# Mutating a minibinder against a Nocardia SnoaL-like protein

A tryptophan stands out on the strands of the target, a SnoaL-like domain-containing protein from Nocardia, at a site that mixes aromatic and acidic side chains.

Target sequence: MDRVTFEDYLTRHNAGDYRGLAETYFHAEIDIEVSGGVVAHGRDAALTWLATAATQVASTLFAYDLEFDPNGLEVWADLYEWAESRDAGESPFTGPMHPGQIRLTPLRAHYILRGGRFGCIVVERADGPVEIDKPDPTGRENTSVTAPGSARRWSSARNTARTEP

Starting minibinder: SEEEELEENVKKIKEKAGEIFEKVDKIIKELKGLGLSLKEYLFMYFQALAENGIVDSFPNKEVKREVMPELIEKMLERALKAYKQ

Co-folded model of the target and the binder:
């Protein structure tokens, strides 16, 4: 898999084209893990999981580093998830959200190909989320982007397990 | 030293990023009344970094992972300011 193809996958995700991305990029036997837990087994379960989450939380992924295996069988992605919740719901990658909540979360994702499609996706949060308060219509100045805990840094030691060259 | 060279490279990357952010700020001011969402303002800064090769200019992945959060914070601060206008 090359950069142009992976960016198309992200574009489909960000546009909410979950059927298109599942049919094009997911192996029939895909496994998706988030934060150490299996969230989907199989293409239909993965599609259902993404589409169900999207009814409550709009999830957008921004990639800032993509590393491709020389044989084209693996992709390591450093991402941010921008999550917006219209109602109380659950982000597919970062968990429960309150109505009107906006959250920007650094993620690390590992994609393993099988038969030219994603056969395994492992997603982990690098640090805690950054909570973003929408500006109050009254013009309050204390709008903050600071997260509970430090969400501003990724630990170098945490990315050495499976993403080392 | 390798440490001094690394610090100088990171400093230059941050300076170039700041210059790019200022260009985006000017575009936003010139396009008064865009009515963009906060996410869309953030994306303008993010895309400008990518288009100007900043993301690819880091000496290695570990440095990129440590510095990018700082750049993201600055982009968010600017996007919030733009959104409040």
């Amino acid at each position: 898999m090359d950069r142009v193809t992976f960016e198309d996958y992200l574009t489909r995700h960000n546009a909410g084209d979950y059927r298109g991305l599942a049919e094009t990029y997911f192996h029939a036997e895909i496994d998706i893990e988030v934060s150490g837990g299996v969230v989907a087994h199989g293409r239909d379960a993965a599609l259902t999981w993404l589409a169900t989450a999207a009814t409550q939380v709009a999830s957008t992924l921004f990639a800032y580093d993509l590393e491709f295996d020389p044989n084209g069988l693996e992709v390591w992605a450093d991402l941010y998830e921008w999550a917006e919740s219209r109602d109380a719901g659950e982000s597919p990658f970062t968990g429960p959200m309150h109505p009107g909540q906006i959250r920007l979360t650094p993620l690390r994702a590992h994609y393993i190909l099988r038969g030219g499609r994603f056969g395994c996706i492992v997603v982990e949060r690098a640090d805690g989320p950054v909570e973003i308060d929408k500006p109050d219509p009254t013009g309050r100045e204390n709008t903050s982007v600071t997260a509970p805990g430090s969400a501003r840094r990724w630990s170098s030691a945490r990315n050495t397990a499976r993403t080392e060259p | 030293s390798e440490e001094e060279e690394l610090e100088e490279n990171v400093k230059k990357i941050k300076e170039k990023a700041g210059e790019i952010f200022e260009k985006v700020d000017k575009i936003i001011k010139e396009l008064k009344g865009l009515g963009l969402s906060l996410k869309e303002y953030l994306f303008m800064y993010f895309q400008a970094l990518a288009e100007n090769g900043i993301v690819d200019s880091f000496p290695n992945k570990e440095v990129k992972r440590e510095v990018m959060p700082e750049l993201i914070e600055k982009m968010l601060e600017r996007a919030l300011k733009a959104y409040k206008q």

That tryptophan, target Trp82, meets Leu38, Lys39 and Leu42 of binder helix 2, while binder helix 3 reaches target Asp65, Glu67 and Asp78. All structures and outcomes here come from computational prediction of the interface, not from measurement. Each design mutates the template, meaning the best binder so far, and replaces it only by improving on it.

## p.Pro69Val + p.Leu80Met

Q: What do these helix 3 mutations do?

A: They are predicted to be strongly deleterious. Position 69 stays marginal, but where Leu80 rests against target Pro135, Thr143 and Val145, methionine only grazes the surface as the binder shifts. Either mutation could be responsible.

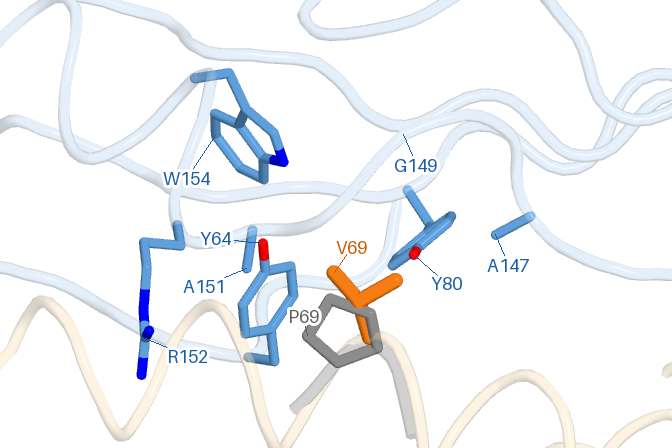
p.Pro69Val near target Tyr80 and Trp154, with the old side chain gray, the new one orange and target residues blue. The close-ups each come from a single predicted structure, whose polar contacts are dashed; the discussion ignores those that don't recur across predictions.

## p.Lys39Gln + p.Leu80Glu

Q: How does removing a positive charge and adding a negative one fare?

A: The design is less likely to bind, by the model. Gln39 keeps target Trp82 but loses lysine's hydrogen bond to target Thr60, and Glu80 finds no lasting partner. Both losses may contribute.

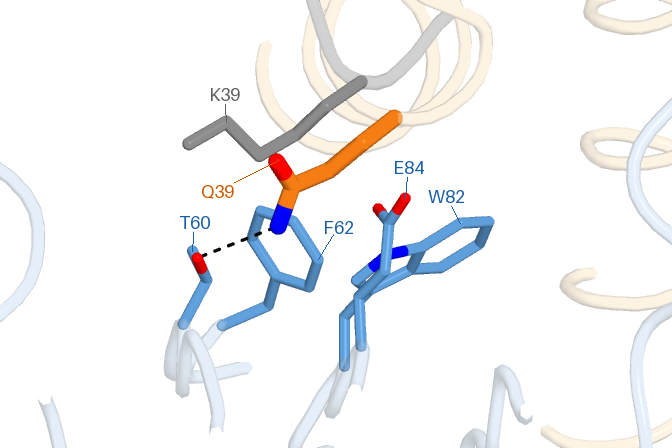
p.Lys39Gln beside target Thr60 and Trp82.

## p.Ala50Lys

Q: What happens when this helix 2 alanine becomes lysine?

A: The predicted effect is strongly deleterious. Ala50 has no stable target contact, yet the mutant cannot be placed reliably. The contacts do not explain this.

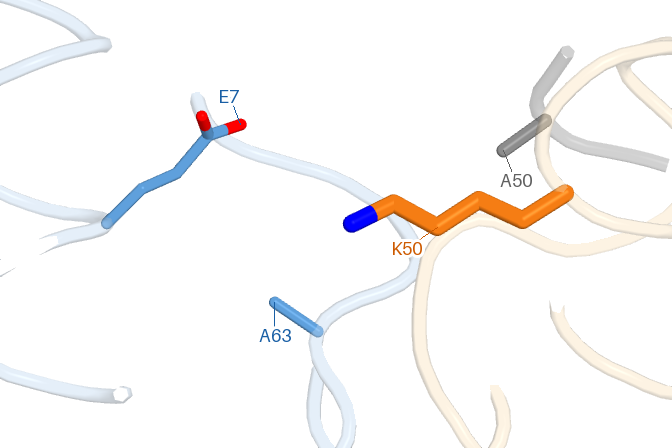
p.Ala50Lys overlaid on the template's pose, near target Glu7 and Ala63.

## p.Glu73Ala + p.Lys84Leu

Q: What if these helix 3 charges become nonpolar?

A: Binding is far less likely, by the model, and no dependable pose emerges. In the template, Lys84 touches target Pro135 while Glu73 has no regular partner. The mutations' effects cannot be separated.

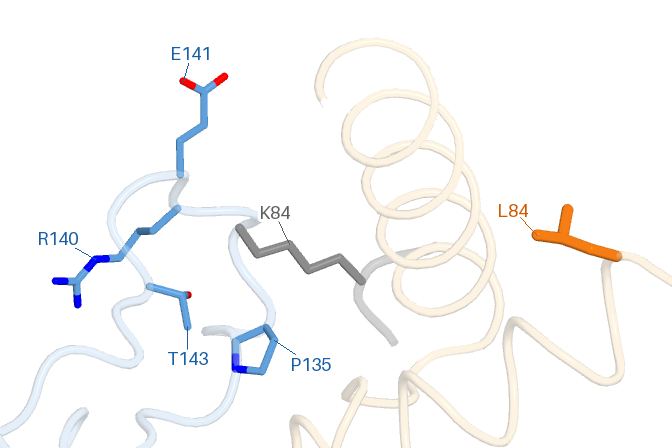
p.Lys84Leu overlaid on the template's pose, near target Pro135 and Glu141.

## p.Glu73Trp

Q: How does a large aromatic do at position 73?

A: It is predicted to be deleterious. Trp73 newly reaches target Val130 and Trp154, but the binder moves: its Lys64 leaves target Tyr64, and its Leu80 leaves target Pro135 and Val145. The new packing apparently costs more than it returns.

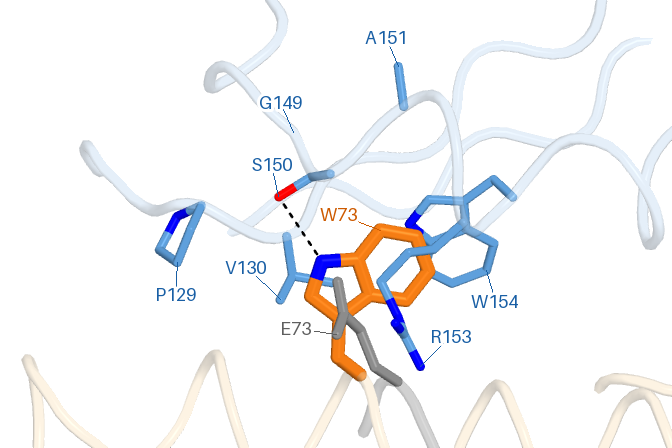
p.Glu73Trp with target Val130 and Trp154.

## p.Phe43Val + p.Lys61Tyr

Q: What follows when helix 2 loses a ring and helix 3 gains one?

A: The pair is predicted to be strongly deleterious, leaving the pose uncertain. It removes the binder ring against target Phe62 and the charge that pairs with target Glu67. Either could matter.

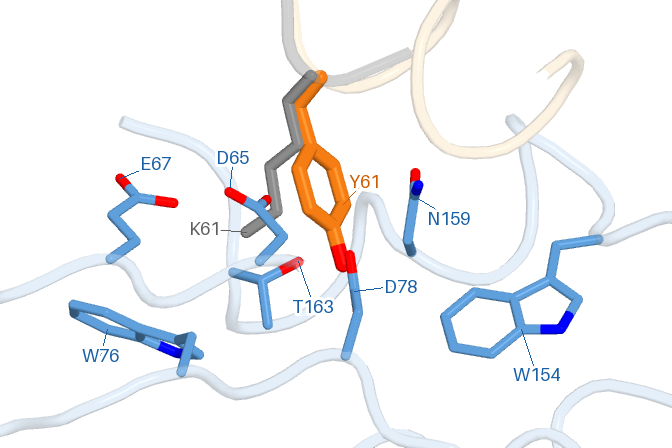
p.Lys61Tyr overlaid on the template's pose, near target Asp65 and Glu67.

## p.Leu42Glu + p.Leu80Ala

Q: What comes of replacing these leucines?

A: By the model, this design is much less likely to bind, and its placement is unresolved. Leu42 lies against target Phe62 and Trp82, probably a poor setting for a carboxylate, although shortening Leu80 may contribute.

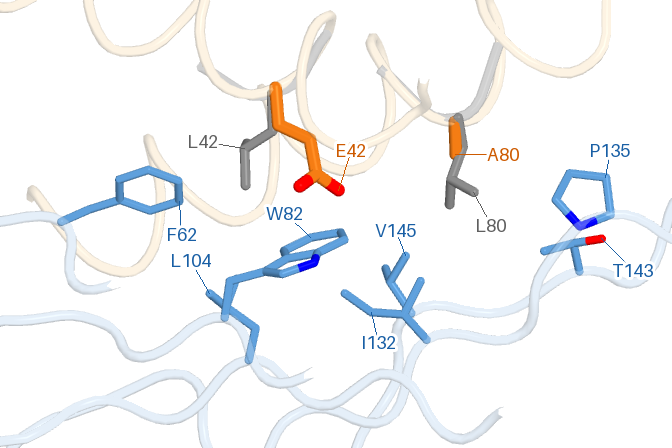
p.Leu42Glu + p.Leu80Ala overlaid on the template's pose, with target Phe62, Trp82 and Pro135.

## p.Phe46Tyr + p.Glu73Gln

Q: How do an added hydroxyl and a neutralized acid affect the design?

A: Together they are predicted to be strongly deleterious, with no reliable pose. Phe46, on helix 2, covers target Phe62, Ala63 and Tyr64, where a hydroxyl might lack a hydrogen-bond partner. A role for Gln73 cannot be excluded.

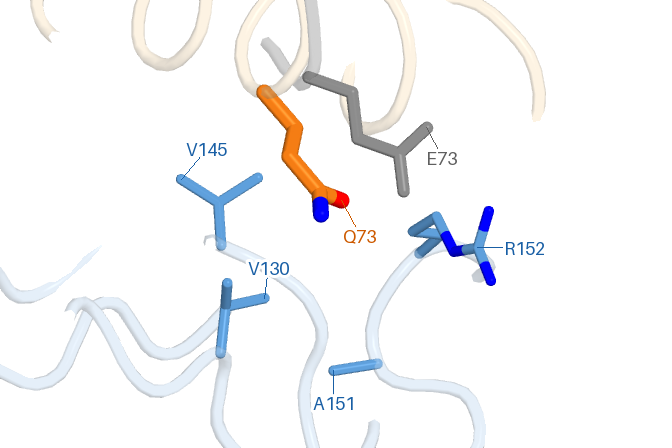
p.Glu73Gln overlaid on the template's pose, near target Val130 and Arg152.

## p.Leu38Arg + p.Leu76Tyr

Q: What do larger, more polar side chains do here?

A: They make binding much less likely, by the model. Arg38 keeps target Trp82 and adds Ile102, while Tyr76 trades target Ile132 and Val145 for Trp82 and Lys134. The binder shifts, and its Lys64 takes over from its Arg65 in pairing with target Asp78. The extra bulk may force a poorer fit.

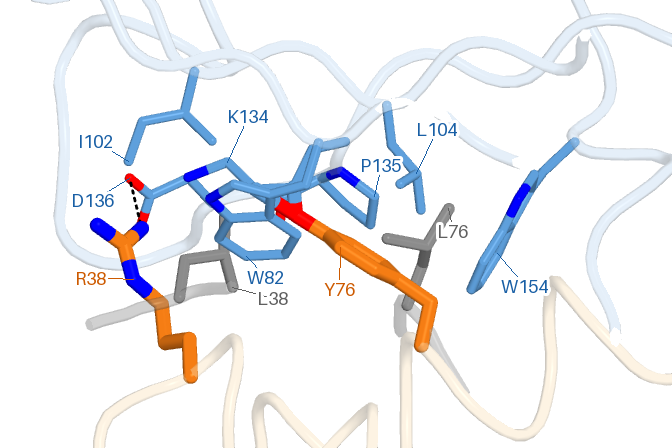
p.Leu38Arg + p.Leu76Tyr with target Trp82, Ile102 and Leu104.

## p.Tyr83Arg

Q: How does arginine compare with tyrosine near the end of helix 3?

A: It is predicted to be strongly deleterious, and the binder's position becomes uncertain. Tyr83 leans on target Pro135. Aromatic rings fit well against proline, and a flexible, charged side chain may be a poor substitute.

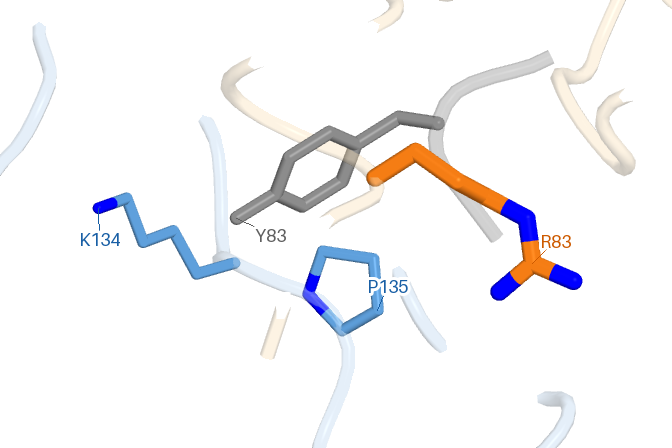
p.Tyr83Arg overlaid on the template's pose, beside target Lys134 and Pro135.

## p.Ile72Val + p.Leu80Ile

Q: What results from these aliphatic swaps on helix 3?

A: They are predicted to be beneficial, and this design becomes the template. Val72 retains target Tyr80, while Ile80 gives up leucine's contacts. As the binder moves, its Phe46 gains target Tyr80, though its Asp56 nears the like-charged target Asp65. Repositioning may explain the gain, which neither mutation can claim alone.

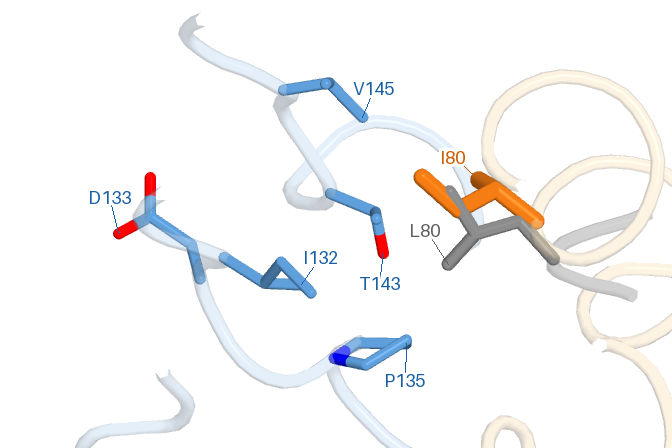
p.Leu80Ile near target Ile132, Pro135 and Val145.

## p.Ala50Lys

Q: How does this lysine fare on the new template?

A: Again, binding is far less likely, by the model, with no trustworthy pose. Ala50 still lacks a steady target partner, so the cause may lie within the binder's own fold.

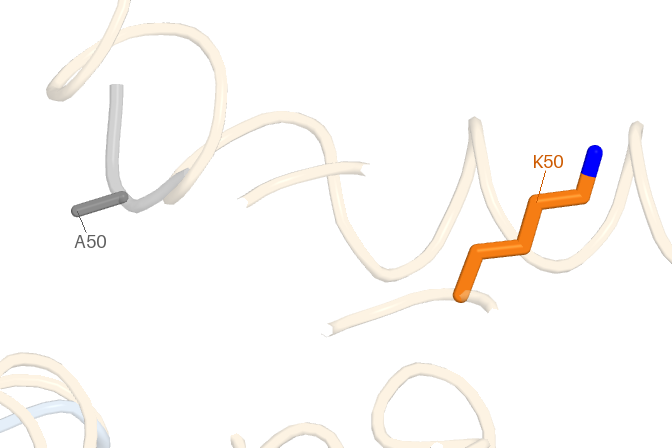
p.Ala50Lys overlaid on the template's pose, with no target residue close enough to draw.

## p.Phe46Trp

Q: What does a larger ring do at position 46?

A: On this template it is predicted to be strongly deleterious. Phe46 contacts target Phe62 and Tyr80, whereas the mutant has no clear placement. The indole may not fit this particular arrangement of neighbours.

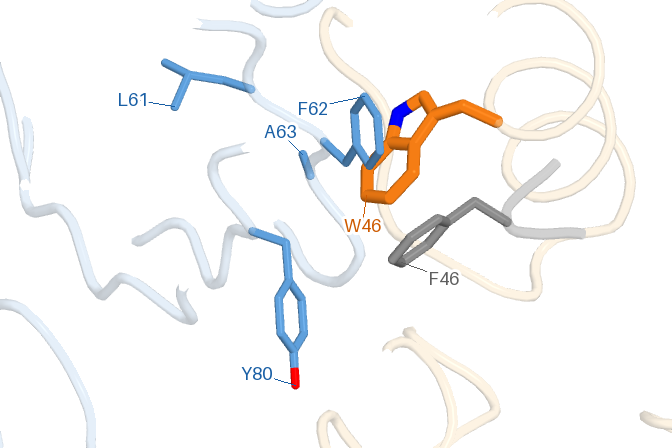
p.Phe46Trp overlaid on the template's pose, with target Phe62 and Tyr80.

## p.Leu42Phe

Q: What if position 42 becomes aromatic?

A: The design is more likely to bind, by the model, and becomes the template. Phe42 keeps leucine's partners, target Phe62, Trp82 and Leu104, perhaps filling the space between them better. The binder shifts, bringing its Glu73, Leu76 and Ile80 against target Val130, Trp82 and Ile132, respectively. Its Phe46 leaves target Tyr80, and its Asp56 moves away from target Asp65, possibly easing repulsion.

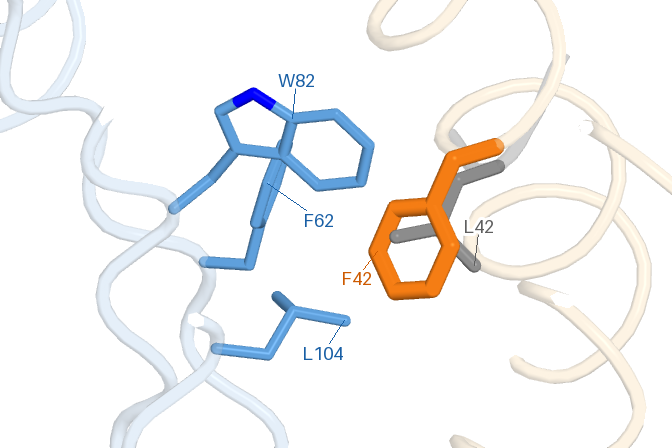
p.Leu42Phe among target Phe62, Trp82 and Leu104.

## p.Phe46Gln

Q: How does an amide do at position 46?

A: The prediction is strongly deleterious, without a settled pose. Phe46 now sits against target Phe62 and Tyr64, and polar glutamine probably cannot replace its broad nonpolar face.

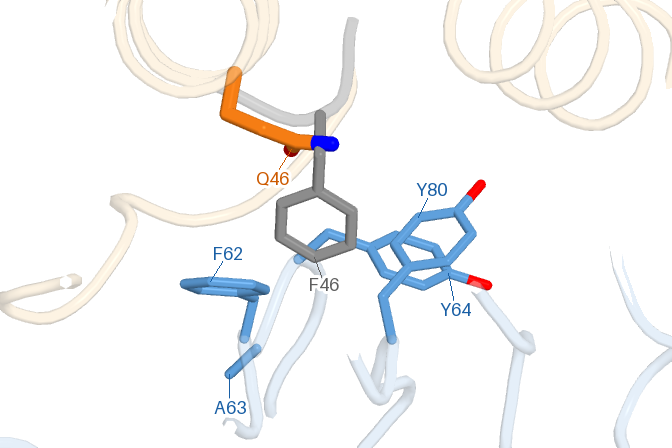
p.Phe46Gln overlaid on the template's pose, with target Phe62 and Tyr64.

## p.Met68Ser + p.Val72Met

Q: What happens when one helix 3 side chain shrinks and another lengthens?

A: Binding becomes much less likely, by the model, and the pose is unresolved. Met68 covers target Tyr64, and Val72 meets target Tyr80 and Leu104. Serine may leave a gap, or methionine may crowd its neighbours.

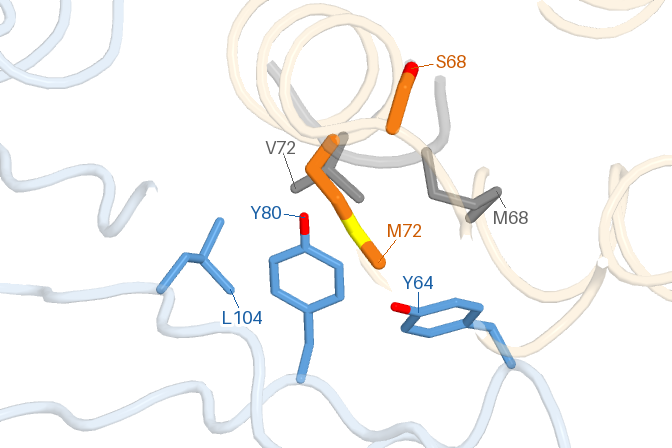
p.Met68Ser + p.Val72Met overlaid on the template's pose, with target Tyr64, Tyr80 and Leu104.

## p.Phe46Trp + p.Val72Ile

Q: How does Trp46 fare with isoleucine restored at position 72?

A: The pair is predicted to be beneficial and is carried forward. Trp46 keeps target Phe62 and Tyr64 and adds Ala63, while Ile72 keeps target Tyr80 and Leu104 and adds Phe62. In the shifted pose, binder Phe43 gains target Thr60 and Trp82, and binder Tyr83 loses target Pro137. The contrast with the earlier Trp46 design suggests that Phe42, Ile72 or both help accommodate the indole.

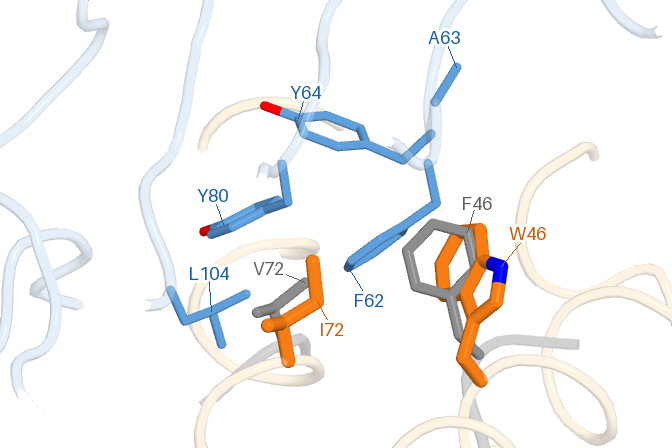
p.Phe46Trp + p.Val72Ile with target Phe62, Ala63, Tyr64, Tyr80 and Leu104.

## The best design: p.Leu42Phe + p.Phe46Trp + p.Leu80Ile

By the model, this design is far more likely to bind than the starting one, and its predicted interface is confident.

Final sequence: SEEEELEENVKKIKEKAGEIFEKVDKIIKELKGLGLSLKEYFFMYWQALAENGIVDSFPNKEVKREVMPELIEKMLERAIKAYKQ

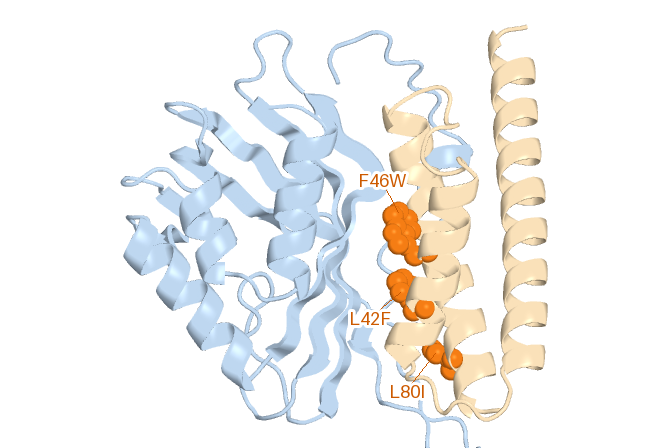
The final complex, target pale blue and binder pale orange, with side chains that differ from the start as orange spheres.

## What this target wants

The predictions favor a nonpolar binder face over target Phe62, Tyr64, Tyr80, Trp82 and Leu104. Helix 2 supplies Leu38 and the rings of Phe42, Phe43 and Trp46, and helix 3 adds Met68, Ile72 and Leu76. Size appears to depend on context, since Trp46 is favored only alongside Phe42 and Ile72.

Around this face, the favored binder keeps its basic residues: Lys39 hydrogen-bonds to target Thr60, while Lys61, Lys64 and Arg65 form salt bridges with the target's acidic patch of Asp65, Glu67 and Asp78.

The predictions disfavor binder Gln46, Lys50, Trp73 and Arg83, each tested alone. Charges at binder positions 38 and 42 and smaller side chains at 43 and 68 also look risky, though that evidence comes only from paired mutations.